Interviewer: The target is a MerR family transcriptional regulator from the Brucella/Ochrobactrum group, possibly a single domain: MSMMTKREFLATSGLKGGTLEIWLRQEWIIPKRTAEGAVTFSDADIARARLIKELKKDFGANDAGVDVILHLLDQLHGMRRSLELLRVTLVEDRAKHGE

The starting nanobody is: QVQLVESGGGLVQAGGSLRLSCAASGSTRRLYVEGWYRQAPGKQRELVAAILLNVIPVYADSVKGRFTLSRDNAKNTVYLQMNSLKPEDTAVYYCNVYGYGDYWGQGTQVTVSS

The predicted pose of the binder on its target:
Amino acid sequence: MSMMTKREFLATSGLKGGTLEIWLRQEWIIPKRTAEGAVTFSDADIARARLIKELKKDFGANDAGVDVILHLLDQLHGMRRSLELLRVTLVEDRAKHGE
Amino acid sequence: QVQLVESGGGLVQAGGSLRLSCAASGSTRRLYVEGWYRQAPGKQRELVAAILLNVIPVYADSVKGRFTLSRDNAKNTVYLQMNSLKPEDTAVYYCNVYGYGDYWGQGTQVTVSS
Repeated sequence: MSMMTKREFLATSGLKGGTLEIWLRQEWIIPKRTAEGAVTFSDADIARARLIKELKKDFGANDAGVDVILHLLDQLHGMRRSLELLRVTLVEDRAKHGE
Repeated sequence: QVQLVESGGGLVQAGGSLRLSCAASGSTRRLYVEGWYRQAPGKQRELVAAILLNVIPVYADSVKGRFTLSRDNAKNTVYLQMNSLKPEDTAVYYCNVYGYGDYWGQGTQVTVSS
């Protein structure tokens, strides 16, 4: 997973700084921080920026629509993790009971 | 940005209890799986307990009936109540939250003496 500075992120994503500040305030993109406190962005943040652009441009989504879609997407990520954790606990349980 | 602070670890005699806390701060509204993992020296990190999709608790078989997850939504804090502790529960316990991002605390040591 590559990590990039805000400047590198803007260049790669094609976003203007003002647009990024709005999306950060909306929590549509949530960067991480290094141990030194610097804000960093990942390839996943690039993909998310591309998705938000498509929703606004190609589908004409307003801010509320984008927010709902991103909420649902993040819930789907949570569901995938949840299924994996259930699978792990089921395998553990079967092993203890001789399954 | 999300930050996790674990607390509540320490030294306790077998049969005793501890309560671990994981306080989350920052942009947490896009996180849907919260839980605790542990790692004993020389072993792989393993799931202890998690709250799936904010509502469904699951527990490792080794802790069922002894450990209980709960959440204080106002404080954005997840608790792990650990009762009837055994020496084999000795490990570093890590808080994890997942959704848009995968965030880990730095760990808190739990040591159970016989």

How does it sit, numbering each chain sequentially?

Designer: In CDR1, binder Arg29 and Arg30 meet the acidic target residues Glu27, Asp67 and Asp74. CDR2 leucines rest against the target helix from Gly78 to Leu86. In CDR3, binder Tyr100 nestles between target Ile30 and Arg48, and binder Asp102 pairs with target Arg81. All structures and binding effects here are computed, with no experimental test.

Interviewer: What happens with the binder replacements Tyr59 to Ser and Asp102 to Tyr?

Designer: Computed binding goes down. Binder position 59 only grazes the target either way. The new tyrosine hydrogen-bonds to target Arg81 but cannot form a salt bridge, which may explain the loss.

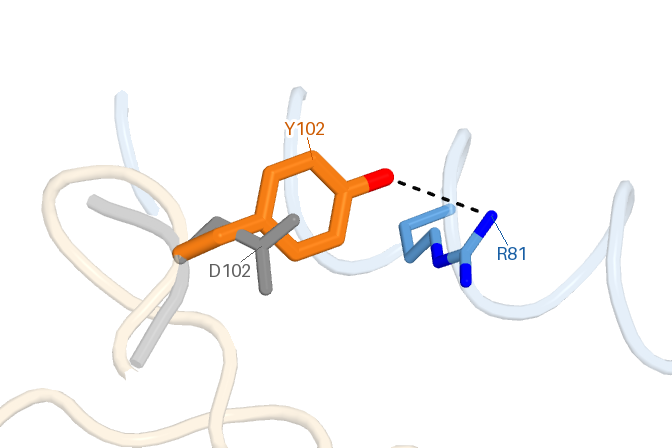
Binder Asp102 to Tyr beside target Arg81, with the old side chain gray, the new orange and the target blue. Only one of the repeated predictions is pictured each time, with dashes for its possible hydrogen bonds; the text follows the consensus of the predictions, so the two can differ.

Interviewer: What about Arg30 to Asp with Asn96 to Leu?

Designer: That ranks far lower than the start. The arginine's salt bridges to target Asp67 and Asp74 vanish, and a negative charge now faces Asp74. Repulsion is a likely cause, since binder Asn96 had little contact to lose.

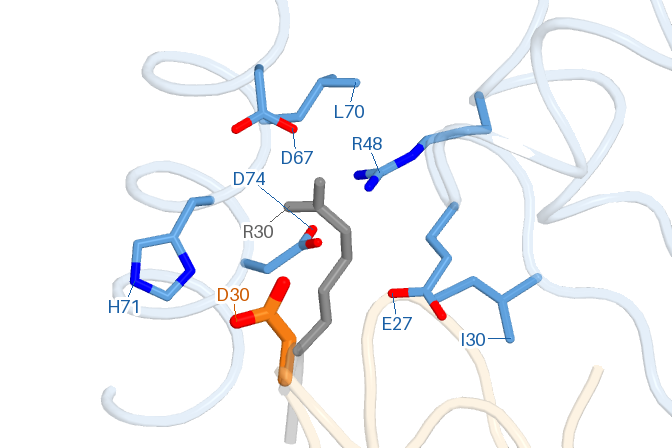
Binder Arg30 to Asp near target Asp67, His71 and Asp74.

Interviewer: And Arg29 to Thr with Tyr100 to Trp?

Designer: The modelled interaction gets weaker. Tryptophan keeps a hydrogen bond to target Asp45 but loses the one to target Ile30's backbone. Threonine gives up salt bridges to target Glu27 and Asp67, so either replacement could be responsible.

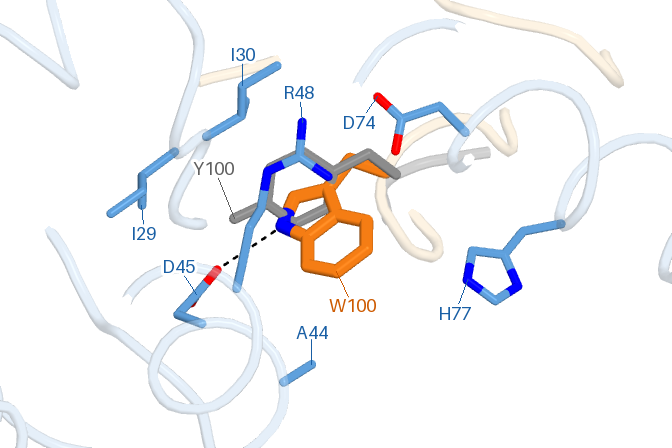
Binder Tyr100 to Trp among target Ile30, Asp45 and Arg48.

Interviewer: How do Ser27 to Asn, Tyr32 to Leu and Val33 to Gln fare?

Designer: The design is far less likely to bind, by the model. The original residues touch target Glu27, His71 and Gly78, among others. The variant has no reliable placement, so its contacts cannot explain the drop.

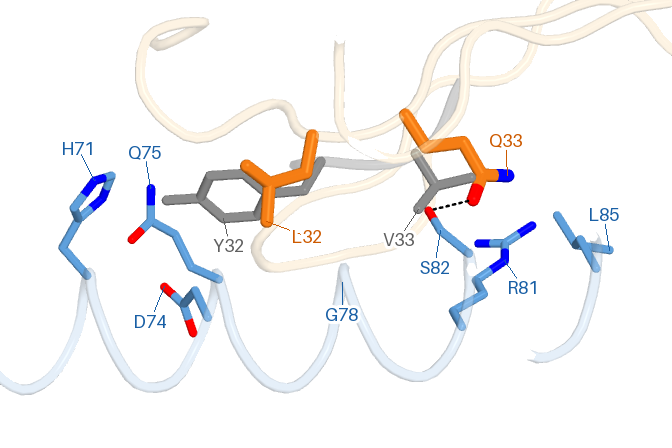
Binder Tyr32 to Leu and Val33 to Gln near target His71, Gly78 and Arg81.

Interviewer: What comes of Ser27 to His, Asn96 to Asp and Tyr100 to Trp?

Designer: Computed binding falls sharply. The serine and tyrosine both lay against target Ile30, and disturbing them together may be costly, but the new arrangement is too uncertain to tell.

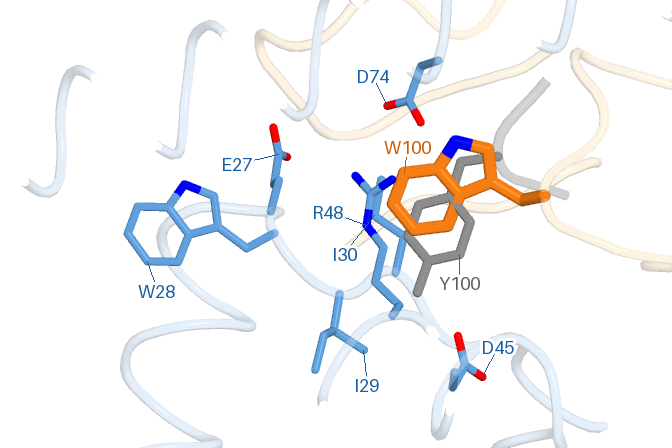
Binder Tyr100 to Trp near target Ile29, Ile30 and Asp45.

Interviewer: Suppose Tyr100 to Trp comes with Val33 to Pro?

Designer: This ranks far lower, again without a dependable pose. The valine sat against target Gly78 and Arg81. Proline might distort the backbone there, though its effect is not isolated.

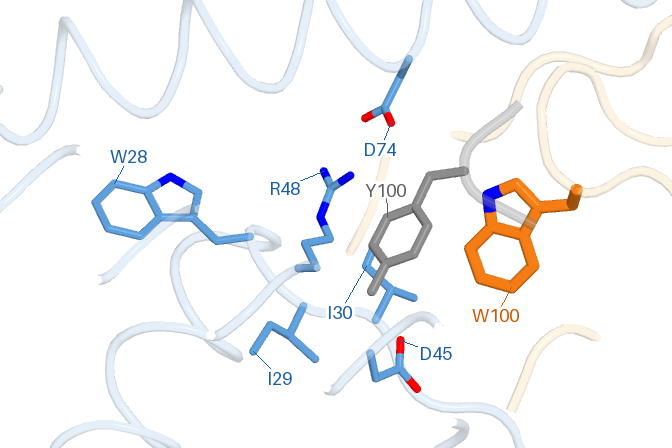
Binder Tyr100 to Trp, laid onto the earlier design's pose, near target Ile30, Asp45 and Arg48.

Interviewer: And Tyr59 to Gln with Tyr100 to Ser?

Designer: The pair is expected to reduce affinity. Binder position 59 stays marginal. Serine seems too small to reproduce the ring's packing on target Ile29, Ile30 and Arg48, or to reach target Asp45.

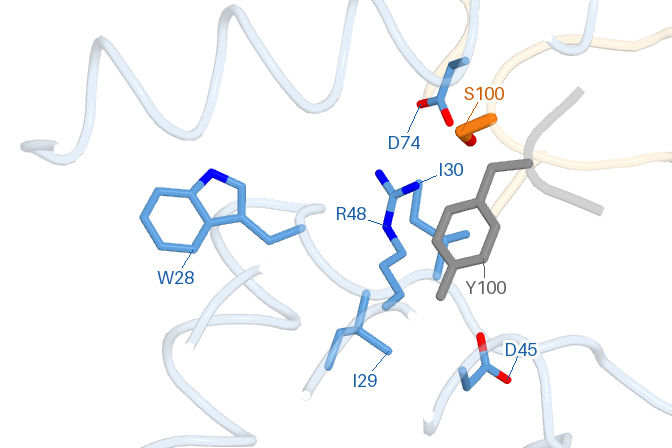
Binder Tyr100 to Ser near target Ile30, Asp45 and Asp74.

Interviewer: What do Tyr59 to Leu, Asp102 to Tyr and Tyr103 to Phe do?

Designer: They weaken the modelled interaction, leaving the start as the best design so far. Phenylalanine keeps contact with target Lys32 and adds Ile30, but that may not repay the lost salt bridge to target Arg81.

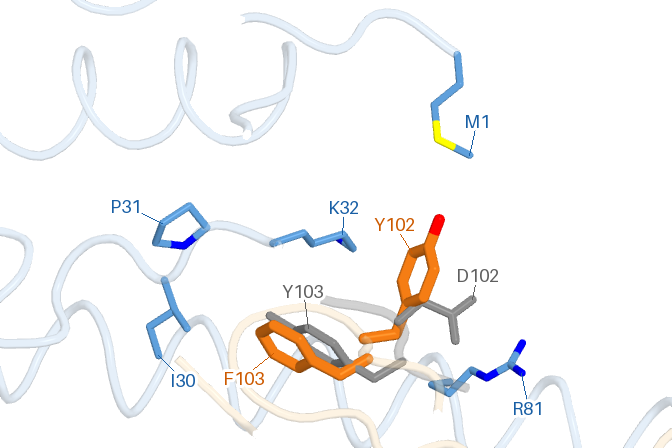
Binder Tyr103 to Phe and Asp102 to Tyr near target Ile30, Lys32 and Arg81.

Interviewer: How about Leu53 to Val with Gly101 to Gln?

Designer: Computed binding goes up, and both carry forward. Where glycine had no lasting contact, glutamine's amide hydrogen-bonds to target Ser42 and Asp45, and the residue also bonds to target Ile30's backbone. That plausibly drives the gain, although binder Val53 adds a backbone hydrogen bond to target Ser82.

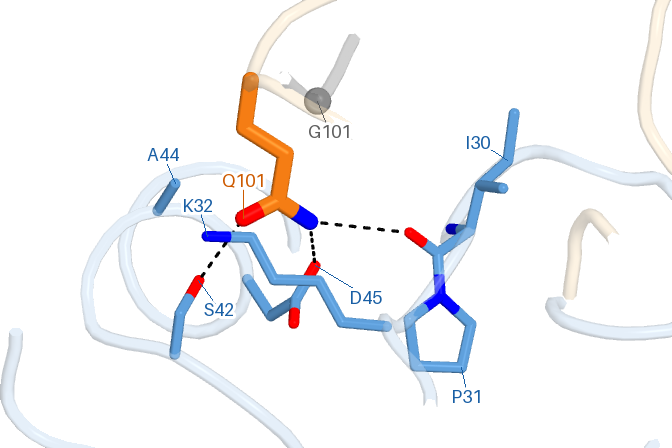
Binder Gly101 to Gln among target Ile30, Ser42 and Asp45.

Interviewer: From there, what about Tyr32 to Ile, Val33 to Leu and Asp102 to His?

Designer: The modelled interaction gets much weaker. Isoleucine loses tyrosine's hydrogen bond to target His71, leucine loses valine's hold on the helix, and histidine forfeits the salt bridge to target Arg81. These losses probably add up.

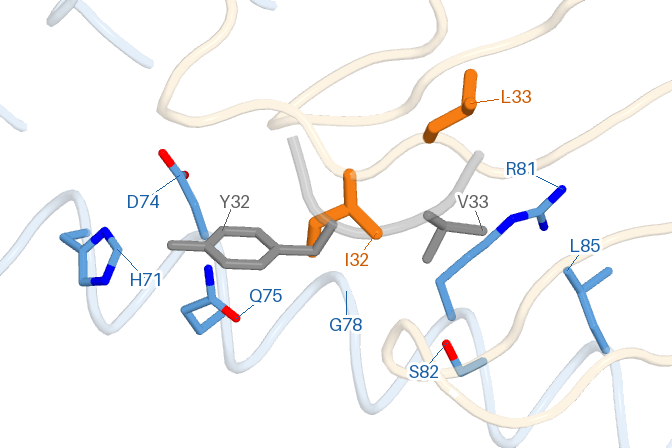
Binder Tyr32 to Ile and Val33 to Leu near target His71, Gly78 and Arg81.

Interviewer: And Tyr32 to Leu, Tyr98 to Phe and Asp102 to Thr?

Designer: This trial ranks lower. Leucine lets go of target His71, Asp74 and Gln75, while phenylalanine loses target His77. Neutral threonine cannot balance target Arg81's charge, another possible cost.

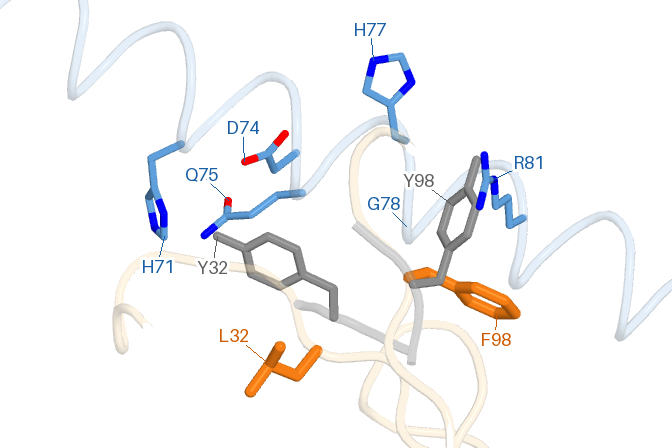
Binder Tyr32 to Leu and Tyr98 to Phe near target His71, His77 and Arg81.

Interviewer: What follows from Ser27 to Glu with Asp102 to Tyr?

Designer: Binding becomes less likely, by the model. The new glutamate loses serine's contact with target Ile30 and sits against target Glu27, itself acidic. Tyrosine again removes the salt bridge to target Arg81. Both could hurt.

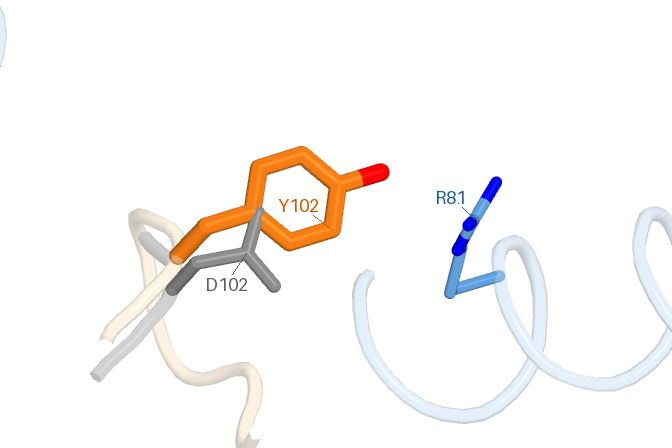
Binder Asp102 to Tyr beside target Arg81.

Interviewer: How do Ser27 to Tyr, Tyr32 to Arg and Tyr98 to Leu compare?

Designer: Computed binding is about unchanged, so none is kept. The new tyrosine and leucine preserve their predecessors' packing partners. Arginine loses target His71 but reaches Gly78, and binder Thr28 gains a hydrogen bond to target Glu27, perhaps compensating.

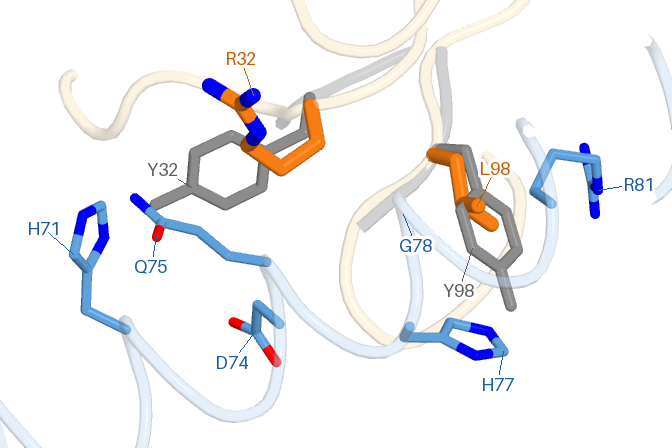
Binder Tyr32 to Arg and Tyr98 to Leu near target Gln75, His77 and Gly78.

Interviewer: What about Thr28 to Val with Gly99 to Ile?

Designer: That ranks higher and becomes the best design so far. Glycine only brushed target His77, whereas isoleucine rests on target Ile30 and Asp74. Filling that space is the likelier explanation, since binder position 28 makes no consistent contact either way.

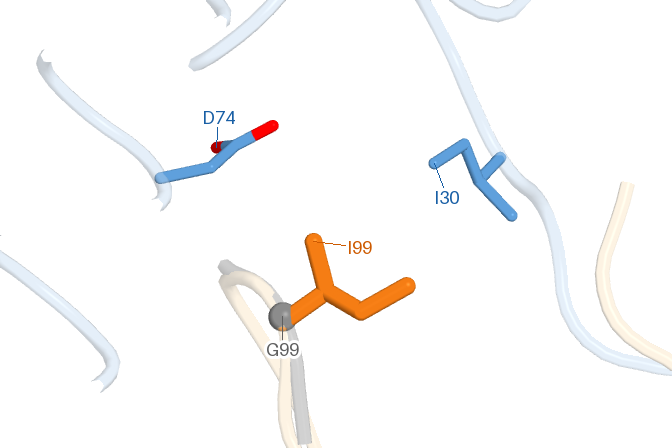
Binder Gly99 to Ile near target Ile30 and Asp74.

Interviewer: And Tyr32 to Gln, Asn54 to Gly and Tyr98 to Phe?

Designer: The modelled interaction gets stronger, and all three stay. Binder Tyr32 has by now lost its stable contacts, and glutamine restores packing on target Asp74 and Gln75 and adds Gly78. Phenylalanine also gains target Gly78, while the new glycine stays out of contact. A closer fit along the helix may be the benefit.

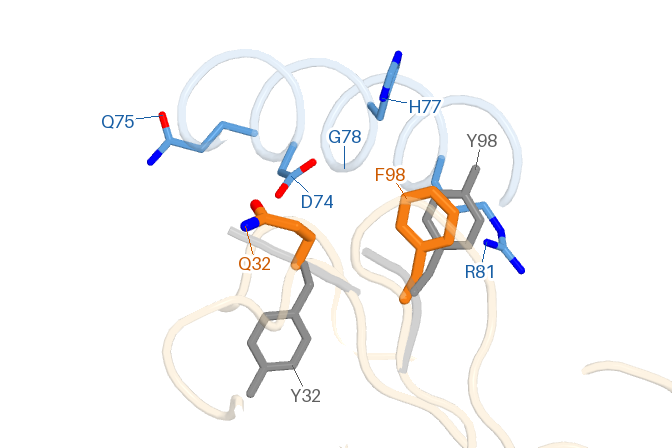
Binder Tyr32 to Gln and Tyr98 to Phe near target Asp74, Gln75 and Gly78.

Interviewer: What happens with Arg29 to Ser, Leu31 to Ile and Val55 to Asp?

Designer: They are expected to enhance affinity and are carried forward. Their own contacts do not explain it: serine drops a salt bridge to target Glu27, and the others have no regular partner. Binder Arg30 regains its bridge to target Asp74, so the effect may be indirect.

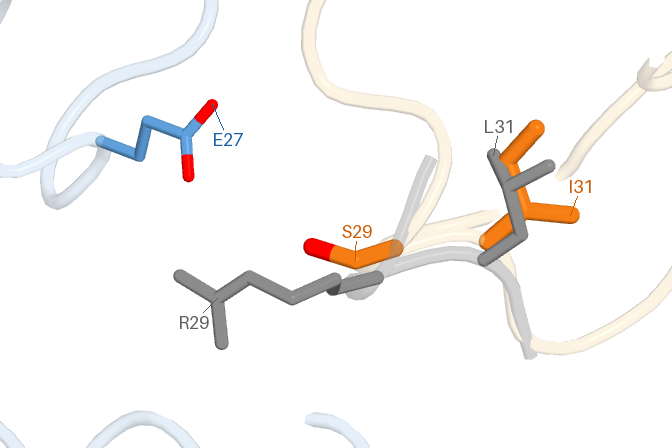
Binder Arg29 to Ser and Leu31 to Ile with target Glu27.

Interviewer: And Val33 to Ile with Phe98 to Leu?

Designer: The ranking stays about level, and neither is kept. Isoleucine adds contact with target Ser82, while leucine loses target Gly78 but retains His77 and Arg81, possibly an even trade.

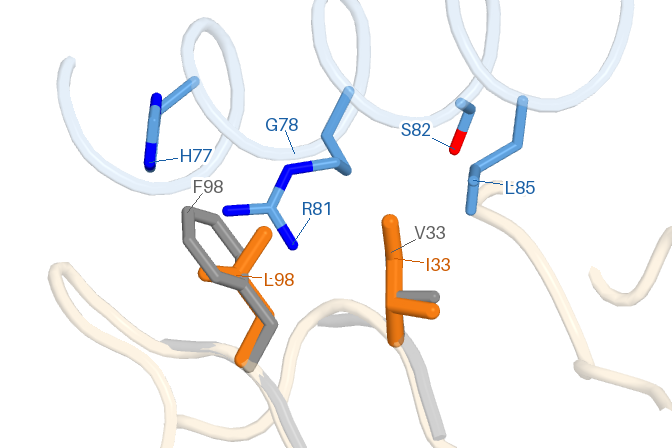
Binder Val33 to Ile and Phe98 to Leu near target Gly78, Arg81 and Ser82.

Interviewer: Which design is best overall?

Designer: It carries Thr28 to Val, Arg29 to Ser, Leu31 to Ile, Tyr32 to Gln, Leu53 to Val, Asn54 to Gly, Val55 to Asp, Tyr98 to Phe, Gly99 to Ile and Gly101 to Gln. It ranks far higher than the start, with a confidently predicted interface: QVQLVESGGGLVQAGGSLRLSCAASGSVSRIQVEGWYRQAPGKQRELVAAILVGDIPVYADSVKGRFTLSRDNAKNTVYLQMNSLKPEDTAVYYCNVFIYQDYWGQGTQVTVSS

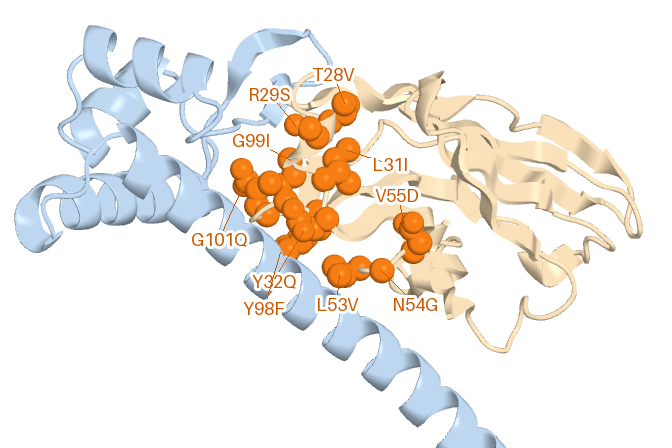
The final complex, with the target pale blue, the binder pale orange and side chains differing from the start as orange spheres.

Interviewer: What does this target want from a binder?

Designer: The predictions favor matched charges: binder Arg30 against target Glu27, Asp67 and Asp74, and binder Asp102 against target Arg81. Around target Ile30 and Asp45, they favor a well-filled CDR3, with nonpolar Ile99 beside hydrogen-bonding Tyr100 and Gln101. Along the target helix, they favor binder Gln32 and hydrophobic side chains at 33, 52, 53 and 98, with some latitude at 33 and 98.

They argue against reversing the charge at binder position 30, removing it at 102, or exchanging Tyr100 for serine or tryptophan. Because replacements always come in groups, each of these preferences remains an inference.